User: The target is a protein of the nitrogen regulatory protein P-II family, from bacteria, and the sequence may be one domain of it: MTLPKHPRTLLVIIAEAALEKSLARDVRRLGAHGYTVYDVRGAGHSGIREGSWEADRSIEMKVICEAEVADRIAAHVLAEYGANFGLSLFFAAVDVLRPGKY
The binder is a nanobody, and this is the starting design, which serves as the first template: QVQLVESGGGLVQAGGSLRLSCAASGNLYNINIYGWYRQTPGSQRELVATIKISRSTGAGNTNYVDSVKGRFTISGDNAKNTVYLQMSSLKPEDTAVYYCNLKDFDKDDGGIYDYWGQGTQVTVSS

Here is the predicted structure of the unmutated complex.
Amino acid sequence: MTLPKHPRTLLVIIAEAALEKSLARDVRRLGAHGYTVYDVRGAGHSGIREGSWEADRSIEMKVICEAEVADRIAAHVLAEYGANFGLSLFFAAVDVLRPGKY
Amino acid sequence: QVQLVESGGGLVQAGGSLRLSCAASGNLYNINIYGWYRQTPGSQRELVATIKISRSTGAGNTNYVDSVKGRFTISGDNAKNTVYLQMSSLKPEDTAVYYCNLKDFDKDDGGIYDYWGQGTQVTVSS
């Protein structure tokens, strides 16, 4: 028996913790059905282009949604916060079993 | 209610300097992104520079559009809720109305409140 799999996009946002509530509002407003968030710790990035992260706290937010929704969210997040906040985004292809939830 | 008041504009010869100020009145949340924008008639507002100010960590990241790098400096005075744009080596193409923008972040409820000043004219003659 083969499980019925449906493709979706996983968008991962790693950001300064100060953005948590703003990001939560953004992802919901832009079409995500939900998100998961947790506190993370990481080594400081030494890359010139990434800037400095505040030593305080970081979060990772995960959003599973349609690819078009993930693109809208990522574009908005980069445009609103990318110049002035520590921020990293990446995408992964995933399969879900209950497509109406994503 | 927050209000922004720009000052420091005027007429200056090419090669000269001006310092713009933007004073914010009212109660601000903990994280403030100030930006200077400029606009000529018939064009969209163009970002010039931004500065992030946090009450917990002080003044932080600044950013500039390429055309002003090395000539303009944005800075802030957190105690006075005021930011400055020091403009040096001014060129006629810097002539525009300069607007102050503030994005005030409420980290507790996720609100982002956007404010604009009325603008100050900068005119650079050759």
């Amino acid at each position: 028996m083969t499980l019925p799999k449906h493709p979706r996009t996983l968008l991962v946002i790693i950001a300064e913790a100060a953005l948590e509530k703003s990001l939560a509002r953004d992802v919901r407003r832009l079409g995500a059905h939900g998100y998961t968030v947790y506190d993370v710790r990481g080594a400081g990035h030494s890359g010139i282009r990434e800037g400095s992260w505040e030593a305080d706290r970081s979060i990772e937010m995960k959003v599973i949604c349609e690819a078009e929704v993930a693109d809208r969210i990522a574009a908005h997040v980069l445009a609103e916060y990318g110049a002035n906040f520590g921020l990293s985004l990446f995408f992964a292809a995933v399969d879900v079993l209950r497509p109406g939830k994503y | 209610q927050v209000q922004l008041v720009e000052s420091g504009g005027g007429l200056v010869q090419a090669g000269g300097s001006l310092r713009l100020s933007c004073a914010a009145s009212g109660n601000l949340y903990n994280i403030n992104i100030y930006g200077w924008y400029r606009q000529t008639p018939g064009s969209q507002r163009e970002l010039v520079a931004t500065i992030k100010i946090s009450r917990s960590t002080g003044a932080g990241n600044t950013n500039y559009v390429d055309s002003v790098k090395g000539r303009f400096t944005i800075s802030g005075d957190n105690a006075k809720n005021t930011v400055y744009l020091q403009m040096s080596s001014l060129k006629p193409e810097d002539t525009a109305v300069y607007y102050c923008n503030l994005k005030d972040f409420d980290k507790d409820d996720g609100g982002i409140y956007d404010y604009w000043g009325q603008g100050t004219q900068v005119t650079v003659s050759s």
Where does the nanobody sit, and how far can we trust what is said about it?

Model: Both chains are numbered straight through, without antibody numbering gaps. The target site combines helix residues (Ala18, Leu19, Lys21, Ser22, Arg25, Trp53, Glu54, Ala55, Glu80, Tyr81), strand residue Glu16, and loop residues Asn84, Phe85 and Gly86. So it offers a greasy patch around Leu19, Tyr81 and Phe85, acidic groups at Glu16 and Glu54, and basic ones at Lys21 and Arg25. The nanobody covers it with all three CDRs. Every structure and every verdict on binding here comes from computation; nothing has been measured at the bench.

User: Begin with Asn30Asp + Lys52Leu + Ile112Glu, one replacement in each CDR. How does that variant fare?

Model: It is strongly disfavored by the calculation, so the template stays as it is. In the template, the binder's Lys52 forms a salt bridge with target Glu16 and Glu54, hydrogen-bonds to the backbone of Asn84 and lies against Phe85. Ile112 rests on Tyr81, while Asn30 has no steady contact. The variant's interface is not modelled reliably, so its new contacts can't be read. Leucine has no charge to offer the two glutamates, which probably hurts, but the three replacements are not separated.

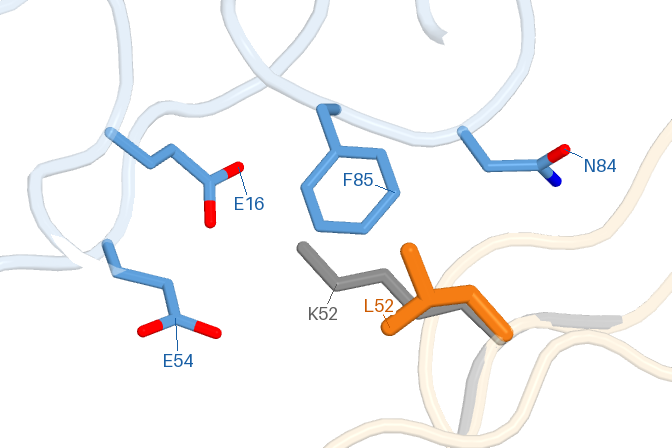
Lys52Leu, with the old side chain in gray, the new one in orange and target residues Glu16, Glu54, Asn84 and Phe85 in blue, the variant being laid onto the template's pose. In every panel, a dashed line is a polar contact in that particular model; the text counts only contacts that most of the models share.

User: Next is a single replacement in CDR3, Phe105Met. What does the prediction say?

Model: It is predicted to be harmless: computed binding is about level with the template, and the replacement is not carried forward. Phe105 packs against target Leu19, Tyr81 and Phe85. Met105 still covers Leu19 and Phe85 but loses Tyr81, while the binder's Asp109 gains a salt bridge with Arg25. Methionine is also a large hydrophobic side chain, which may be why the patch tolerates it.

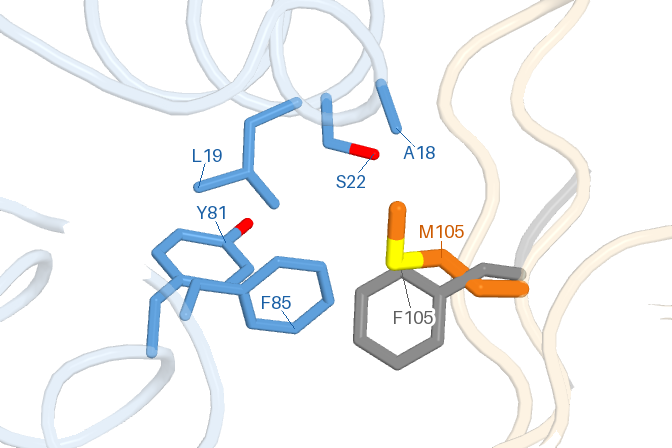
Phe105Met beside target residues Ala18, Leu19, Ser22, Tyr81 and Phe85.

User: Two positions along in CDR3, what about Lys107Phe?

Model: Computed binding goes down, and Lys107 stays. Its side chain lies against target Ala18. With phenylalanine there, no dependable placement emerges. As this is a single replacement, the drop belongs to it; a bulky, rigid ring may suit this spot less well than lysine's flexible chain.

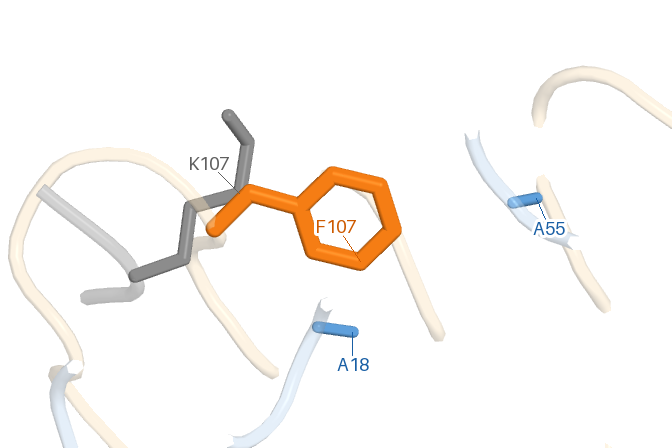
Lys107Phe beside target residues Ala18 and Ala55.

User: Now Thr50Arg + Phe105Val + Gly111Leu, one replacement in CDR2 and two in CDR3. Up or down?

Model: Down: the variant is predicted to bind more weakly, and the template is unchanged. Thr50 hydrogen-bonds to target Asn84, Phe105 fills the Leu19, Tyr81 and Phe85 patch, and Gly111 only grazes Arg25. None of the three new side chains can be placed with confidence. Valine is much smaller than phenylalanine and may leave the patch partly uncovered, though the blame can't be divided.

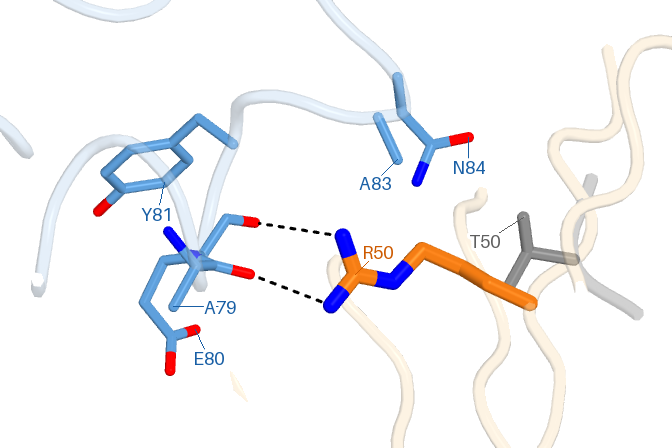
Thr50Arg beside target residues Ala79, Glu80, Tyr81, Ala83 and Asn84.

User: What becomes of Lys52Val + Gly110Arg, in CDR2 and CDR3?

Model: The calculation disfavors it by a wide margin, and neither replacement is kept. Lys52 brings its salt bridge to Glu16 and Glu54, its hydrogen bond to the Asn84 backbone and its contact with Phe85. Gly110 hydrogen-bonds through its own backbone to target Ser22. The variant's contacts can't be read. Valine, like leucine, is uncharged and can't replace lysine's salt bridge, which is a likely part of the loss; Gly110Arg may add to it.

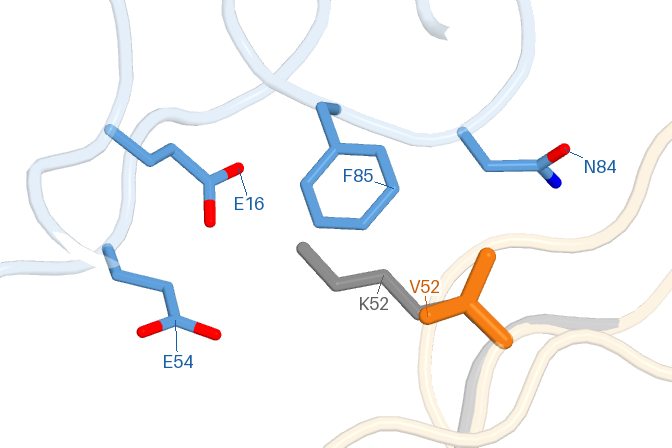
Lys52Val, laid onto the template's pose, beside target residues Glu16, Glu54, Asn84 and Phe85.

User: Back to a single replacement, Phe105Asn. Does position 105 accept it?

Model: No, it is predicted to be harmful, and Phe105 remains. Phenylalanine packs on Leu19, Tyr81 and Phe85 of the target; asparagine has no trustworthy position there. The likely reason is polarity, since a small polar side chain is a poor match for a greasy patch.

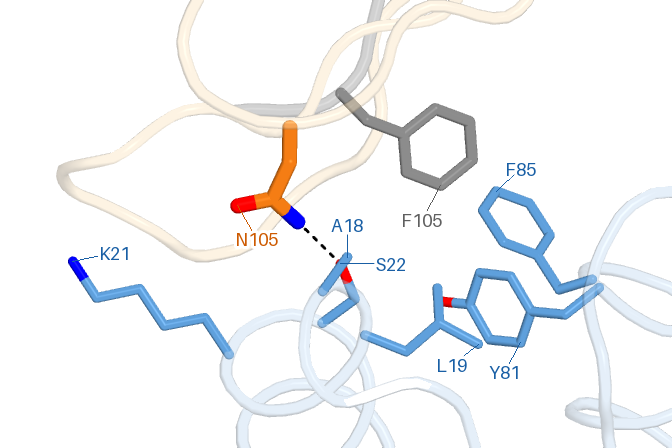
Phe105Asn beside target residues Ala18, Leu19, Lys21, Ser22, Tyr81 and Phe85.

User: Consider Ile33Phe + Thr57Arg + Gly110Leu, touching all three CDRs.

Model: Predicted affinity decreases, so the template holds. Ile33 packs on target Asn84 and Phe85, Thr57 makes only slight contact with Glu54, and Gly110 gives its backbone hydrogen bond to Ser22. The model can't settle where the new side chains go. Leucine's added bulk at 110 may disturb that close backbone contact, but nothing here isolates it from the other two.

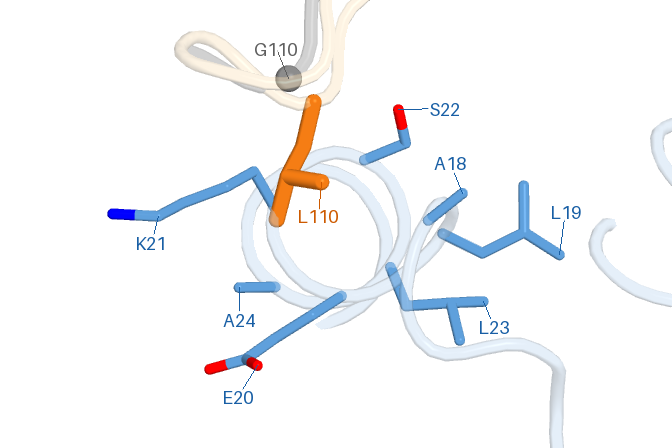
Gly110Leu, laid onto the template's pose, beside target residues Ala18, Leu19, Glu20, Lys21, Ser22, Leu23 and Ala24.

User: How about Thr50Ala + Asp109Glu + Gly110Leu, with one replacement in CDR2 and two in CDR3?

Model: This one is disfavored too, and nothing carries over. Thr50 has its hydrogen bond to Asn84, while Asp109 and Gly110 use their backbones to reach Arg25 and Ser22. The variant's own interface is unresolved. Alanine lacks a polar group to replace threonine's hydrogen bond, a plausible contribution to a loss that all three share.

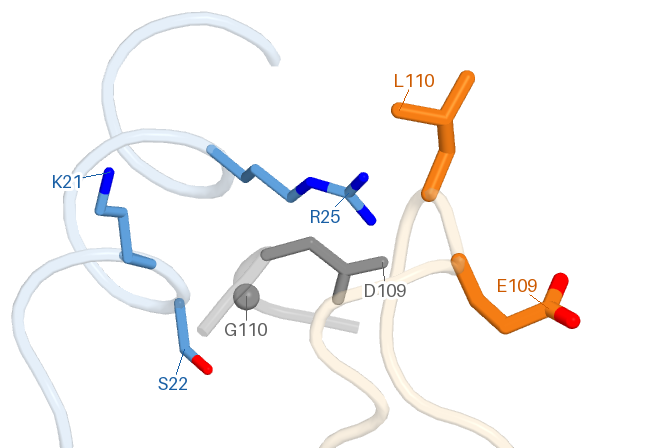
Asp109Glu and Gly110Leu, laid onto the template's pose, beside target residues Lys21, Ser22 and Arg25.

User: Phe105Met returns in company: Phe105Met + Asp109Arg + Gly110Asn, all in CDR3. What happens?

Model: The variant is predicted to bind more weakly, and the template stands. Phe105 covers the greasy patch, and the backbones of Asp109 and Gly110 hydrogen-bond to Arg25 and Ser22. No new contact can be trusted. Phe105Met alone was about neutral, so suspicion leans toward the other two. Arginine at 109 would bring positive charge close to the target's own Arg25, a likely clash of like charges.

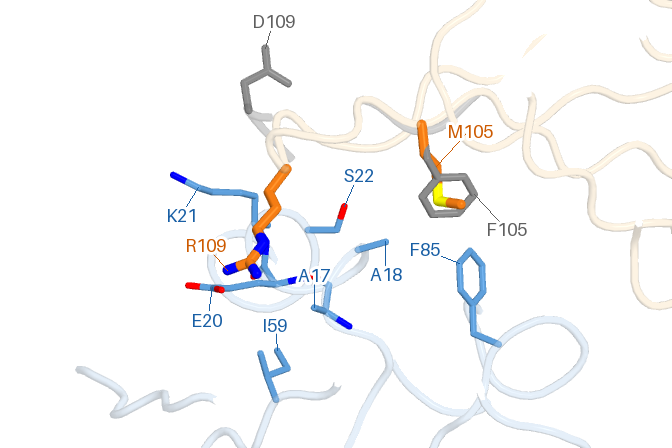
Phe105Met and Asp109Arg, laid onto the template's pose, beside target residues Ala17, Ala18, Glu20, Lys21, Ser22, Ile59 and Phe85.

User: And Lys103Gly + Phe105Pro, also in CDR3?

Model: Computed binding goes down sharply, and both replacements are dropped. Lys103 has no steady contact with the target, whereas Phe105 packs on Leu19, Tyr81 and Phe85. The variant has no reliable pose. Proline is smaller than phenylalanine and stiffens the chain, so it may both uncover the patch and reshape the loop, but Lys103Gly can't be cleared.

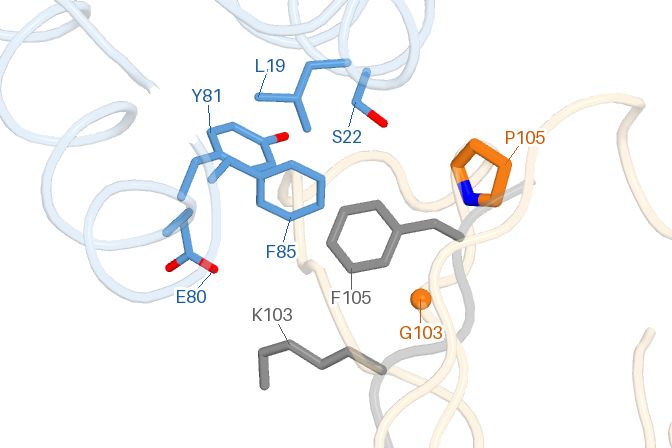
Lys103Gly and Phe105Pro beside target residues Leu19, Ser22, Glu80, Tyr81 and Phe85.

User: Then Asp109Thr + Gly111Asp, near the tip of CDR3. Which way does it go?

Model: It is favored by the calculation, a plain gain, and both replacements enter the template. Asp109 had a backbone hydrogen bond to Arg25; Thr109 only skims Lys21 and Arg25. Gly111 barely reached Arg25, but Asp111 forms a salt bridge with it. Elsewhere, Lys52 loses its contact with Phe85. The opposite charges of Asp111 and Arg25 offer a natural explanation, though the pair was tested only together.

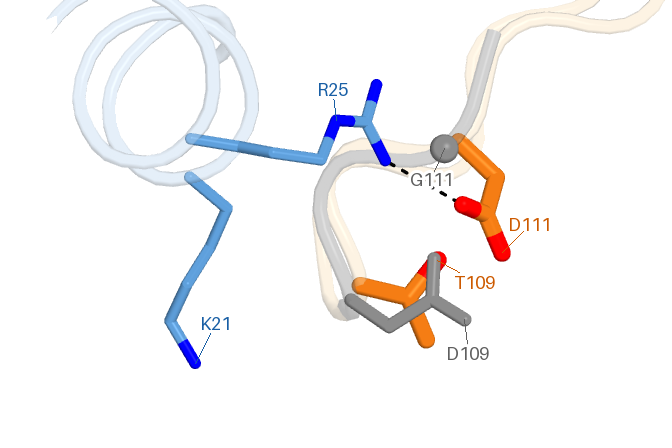
Asp109Thr and Gly111Asp beside target residues Lys21 and Arg25.

User: On that new template, what does Asp108Pro + Gly110Arg + Asp111Lys do in CDR3?

Model: It is predicted to be very harmful, so Asp108, Gly110 and Asp111 all stay. Asp108 lightly touches target Lys21, Gly110 has its backbone hydrogen bond to Ser22, and Asp111 holds the salt bridge with Arg25. The new arrangement is not resolved. Lysine at 111 would set positive against positive, probably part of the damage, with the other two replacements as further suspects.

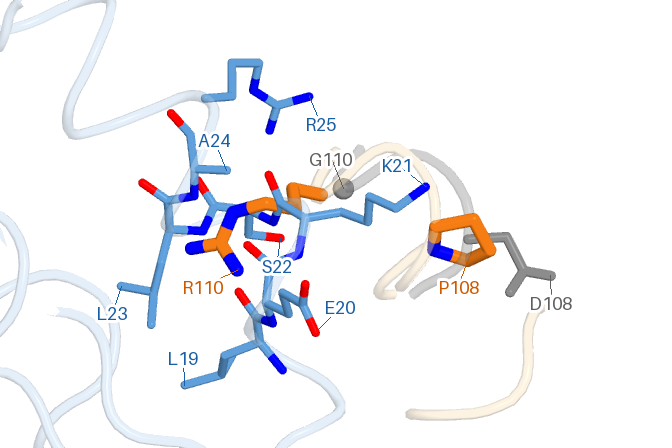
Asp108Pro and Gly110Arg, laid onto the template's pose, beside target residues Leu19, Glu20, Lys21, Ser22, Leu23, Ala24 and Arg25.

User: Try Ile33Val + Thr109Pro + Gly110Asp, in CDR1 and CDR3.

Model: Predicted affinity decreases by a large step, and the template is untouched. Ile33 packs on Asn84 and Phe85, Thr109 lies loosely near Lys21 and Arg25, and Gly110 hydrogen-bonds to Ser22 through its backbone. The variant's contacts remain unknown. Valine is only slightly smaller than isoleucine, so the CDR3 pair looks the likelier source, but that is a guess.

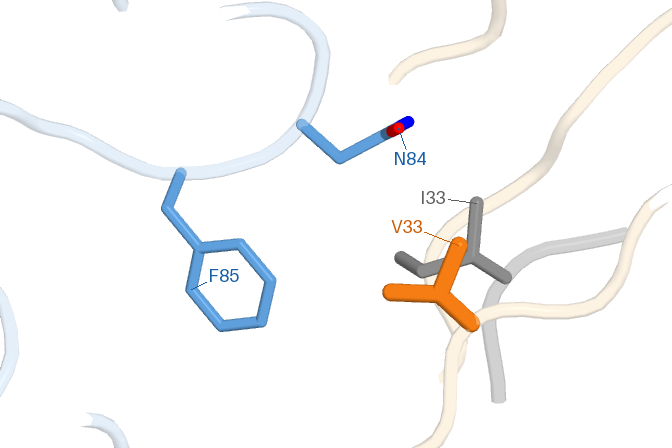
Ile33Val beside target residues Asn84 and Phe85.

User: Thr109Ile on its own, then. Does the CDR3 tip accept it?

Model: It is disfavored, and Thr109 is kept. Threonine made only light contact with Lys21 and Arg25, while Ile109 gains a backbone hydrogen bond to Arg25. The listed contacts therefore don't explain the loss. Isoleucine's greasy side chain may simply be out of place in this charged neighborhood.

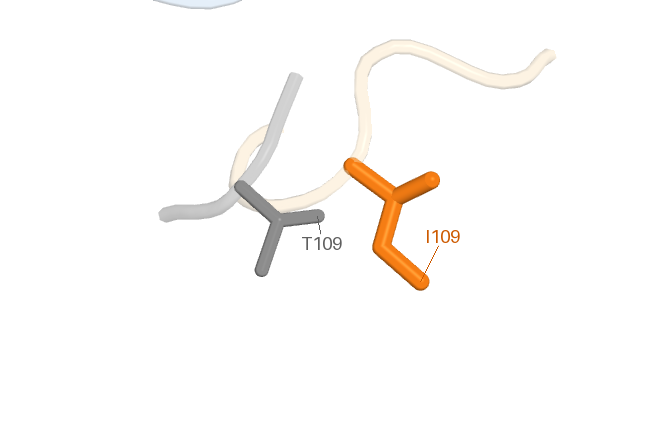
Thr109Ile, where no target residue lies close enough to be drawn.

User: What about Thr50Ser + Phe105Arg + Asp111Thr, spanning CDR2 and CDR3?

Model: The variant is predicted to bind far more weakly, so none of it is adopted. Thr50 hydrogen-bonds to Asn84, Phe105 packs on Leu19, Tyr81 and Phe85, and Asp111 pairs with Arg25. The model offers no firm placement for the replacements. Arginine puts a charge against a greasy patch, which probably costs binding, but losing Asp111's charge may matter as well.

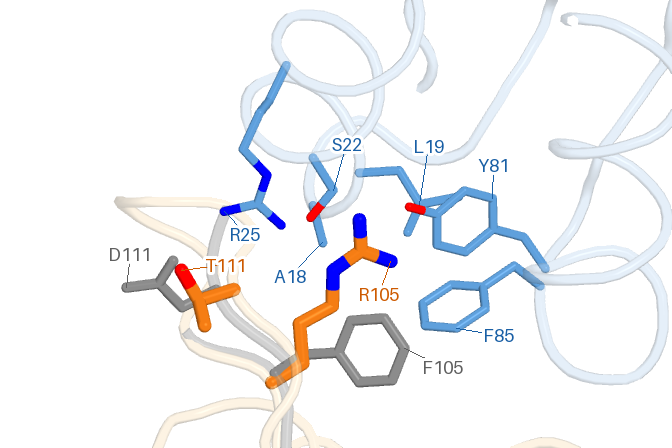
Phe105Arg and Asp111Thr, laid onto the template's pose, beside target residues Ala18, Leu19, Ser22, Arg25, Tyr81 and Phe85.

User: Now Ile33His + Lys52Arg + Ser54Tyr, from CDR1 and CDR2. Lys52Arg at least keeps the charge.

Model: Even so, computed binding falls a long way, and the template stays. Ile33 packs on Asn84 and Phe85, Lys52 forms its salt bridge with Glu16, and Ser54 has no steady contact. The new contacts can't be determined. Histidine is more polar than isoleucine and may sit poorly against Phe85, yet the trio leaves the cause open.

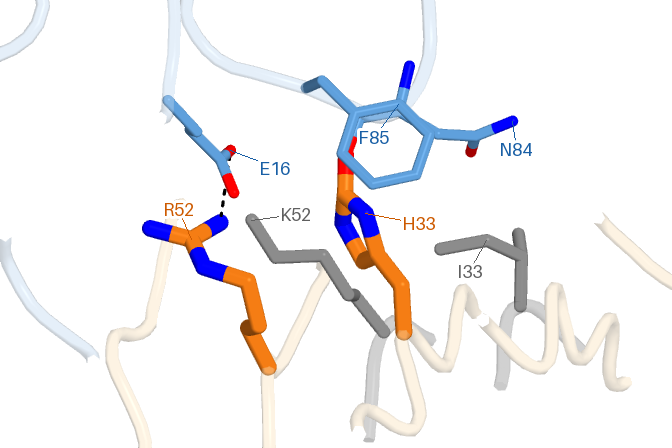
Ile33His and Lys52Arg beside target residues Glu16, Asn84 and Phe85.

User: Position 105 again, alone: Phe105Leu. Better, worse or level?

Model: Better: it is predicted to bind more tightly, and Leu105 joins the template. Phenylalanine packed on Leu19, Tyr81 and Phe85, whereas leucine packs on Ala18 and Phe85. Leucine keeps the spot hydrophobic in a smaller form, which may fit beside Ala18, but the contact list alone doesn't account for the gain.

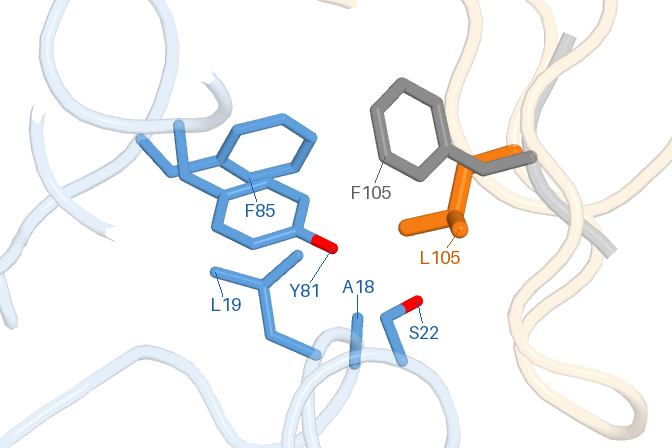
Phe105Leu beside target residues Ala18, Leu19, Ser22, Tyr81 and Phe85.

User: With Leu105 in place, consider Ser54Tyr + Thr57Glu + Ile112Tyr, two in CDR2 and one in CDR3.

Model: The calculation favors it, another plain gain, and all three are carried forward. Ser54 and Thr57 had no steady contact; Tyr54 hydrogen-bonds to Glu16 and packs on Ala55, while Glu57 ends up near Glu54, a like charge. Ile112 packed on Tyr81 alone, and Tyr112 reaches Glu80, Tyr81 and Phe85. Ile31 loses its contact with Ala18. The two tyrosines, both large and able to mix greasy and polar contacts, are the likelier contributors, though no variant separates the three.

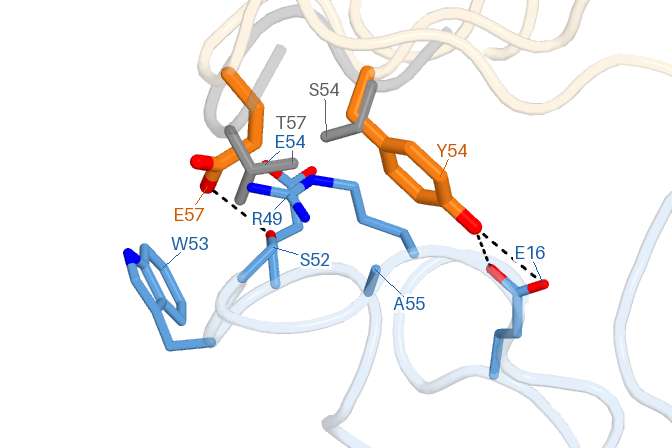
Ser54Tyr and Thr57Glu beside target residues Glu16, Arg49, Ser52, Trp53, Glu54 and Ala55.

User: And Tyr54Trp + Ser56Thr + Tyr112Asn, at two of those positions and a neighbor?

Model: It is disfavored by a large margin, and the template keeps both tyrosines. Trp54 packs on Ala18, Glu54 and Ala55 but loses the hydrogen bond to Glu16. Ser56 goes from a faint touch on Glu54 to no steady contact as threonine. Asn112 only brushes Glu80 and Tyr81, where Tyr112 also covered Phe85. Asparagine's small polar side chain probably gives up useful packing, but the three changes share the result.

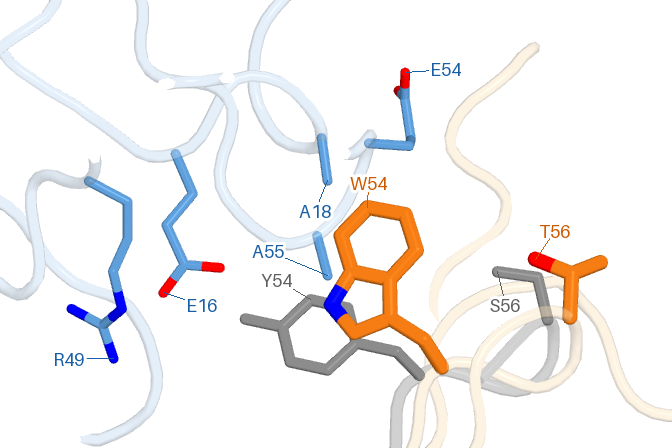
Tyr54Trp and Ser56Thr beside target residues Glu16, Ala18, Arg49, Glu54 and Ala55.

User: Which design comes out on top, then?

Model: The template as it now stands, carrying Ser54Tyr + Thr57Glu + Phe105Leu + Asp109Thr + Gly111Asp + Ile112Tyr. It is predicted to bind far more tightly than the starting design, with a confidently modelled interface. Its sequence is: QVQLVESGGGLVQAGGSLRLSCAASGNLYNINIYGWYRQTPGSQRELVATIKIYRSEGAGNTNYVDSVKGRFTISGDNAKNTVYLQMSSLKPEDTAVYYCNLKDLDKDTGDYYDYWGQGTQVTVSS

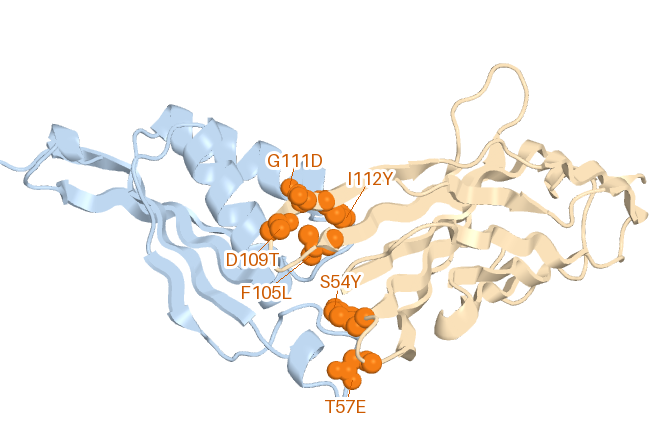
The whole complex, with the target in pale blue, the binder in pale orange and the side chains that differ from the starting design as orange spheres.

User: So what does this target want from a binder?

Model: The predictions favor matching each part of the site with its own chemistry. Against Phe85 and its neighbors, they favor hydrophobic side chains: isoleucine at 33 and leucine at 105. At 105, methionine was about as good as phenylalanine and asparagine was worse; valine, proline and arginine appeared only in losing combinations. At 112, a broad tyrosine reaching Glu80, Tyr81 and Phe85 looks better than glutamate or asparagine, though always in mixed variants.

Facing Glu16, keep lysine at 52. Leucine, valine and even arginine there all came with large predicted losses, each alongside other changes. Tyrosine at 54 adds a hydrogen bond to Glu16. Glu57 rode along with it, and its closeness to Glu54 is no recommendation.

Facing Arg25, aspartate at 111 supplies the opposite charge, and lysine there is best avoided. Keep glycine at 110, whose backbone contacts Ser22 and Arg25: every variant that replaced it lost, though never on its own. Threonine at 109 is favored over isoleucine, and lysine at 107 over phenylalanine; those two comparisons are clean. Thr50 is less certain: its replacements lost only in company, and it has no listed contact in the final design.

In short, the predictions favor a compact greasy center, lysine and tyrosine toward Glu16, aspartate toward Arg25, and a CDR3 tip free of added bulk. They warn against polar or charged side chains in the greasy patch and positive charge beside Arg25.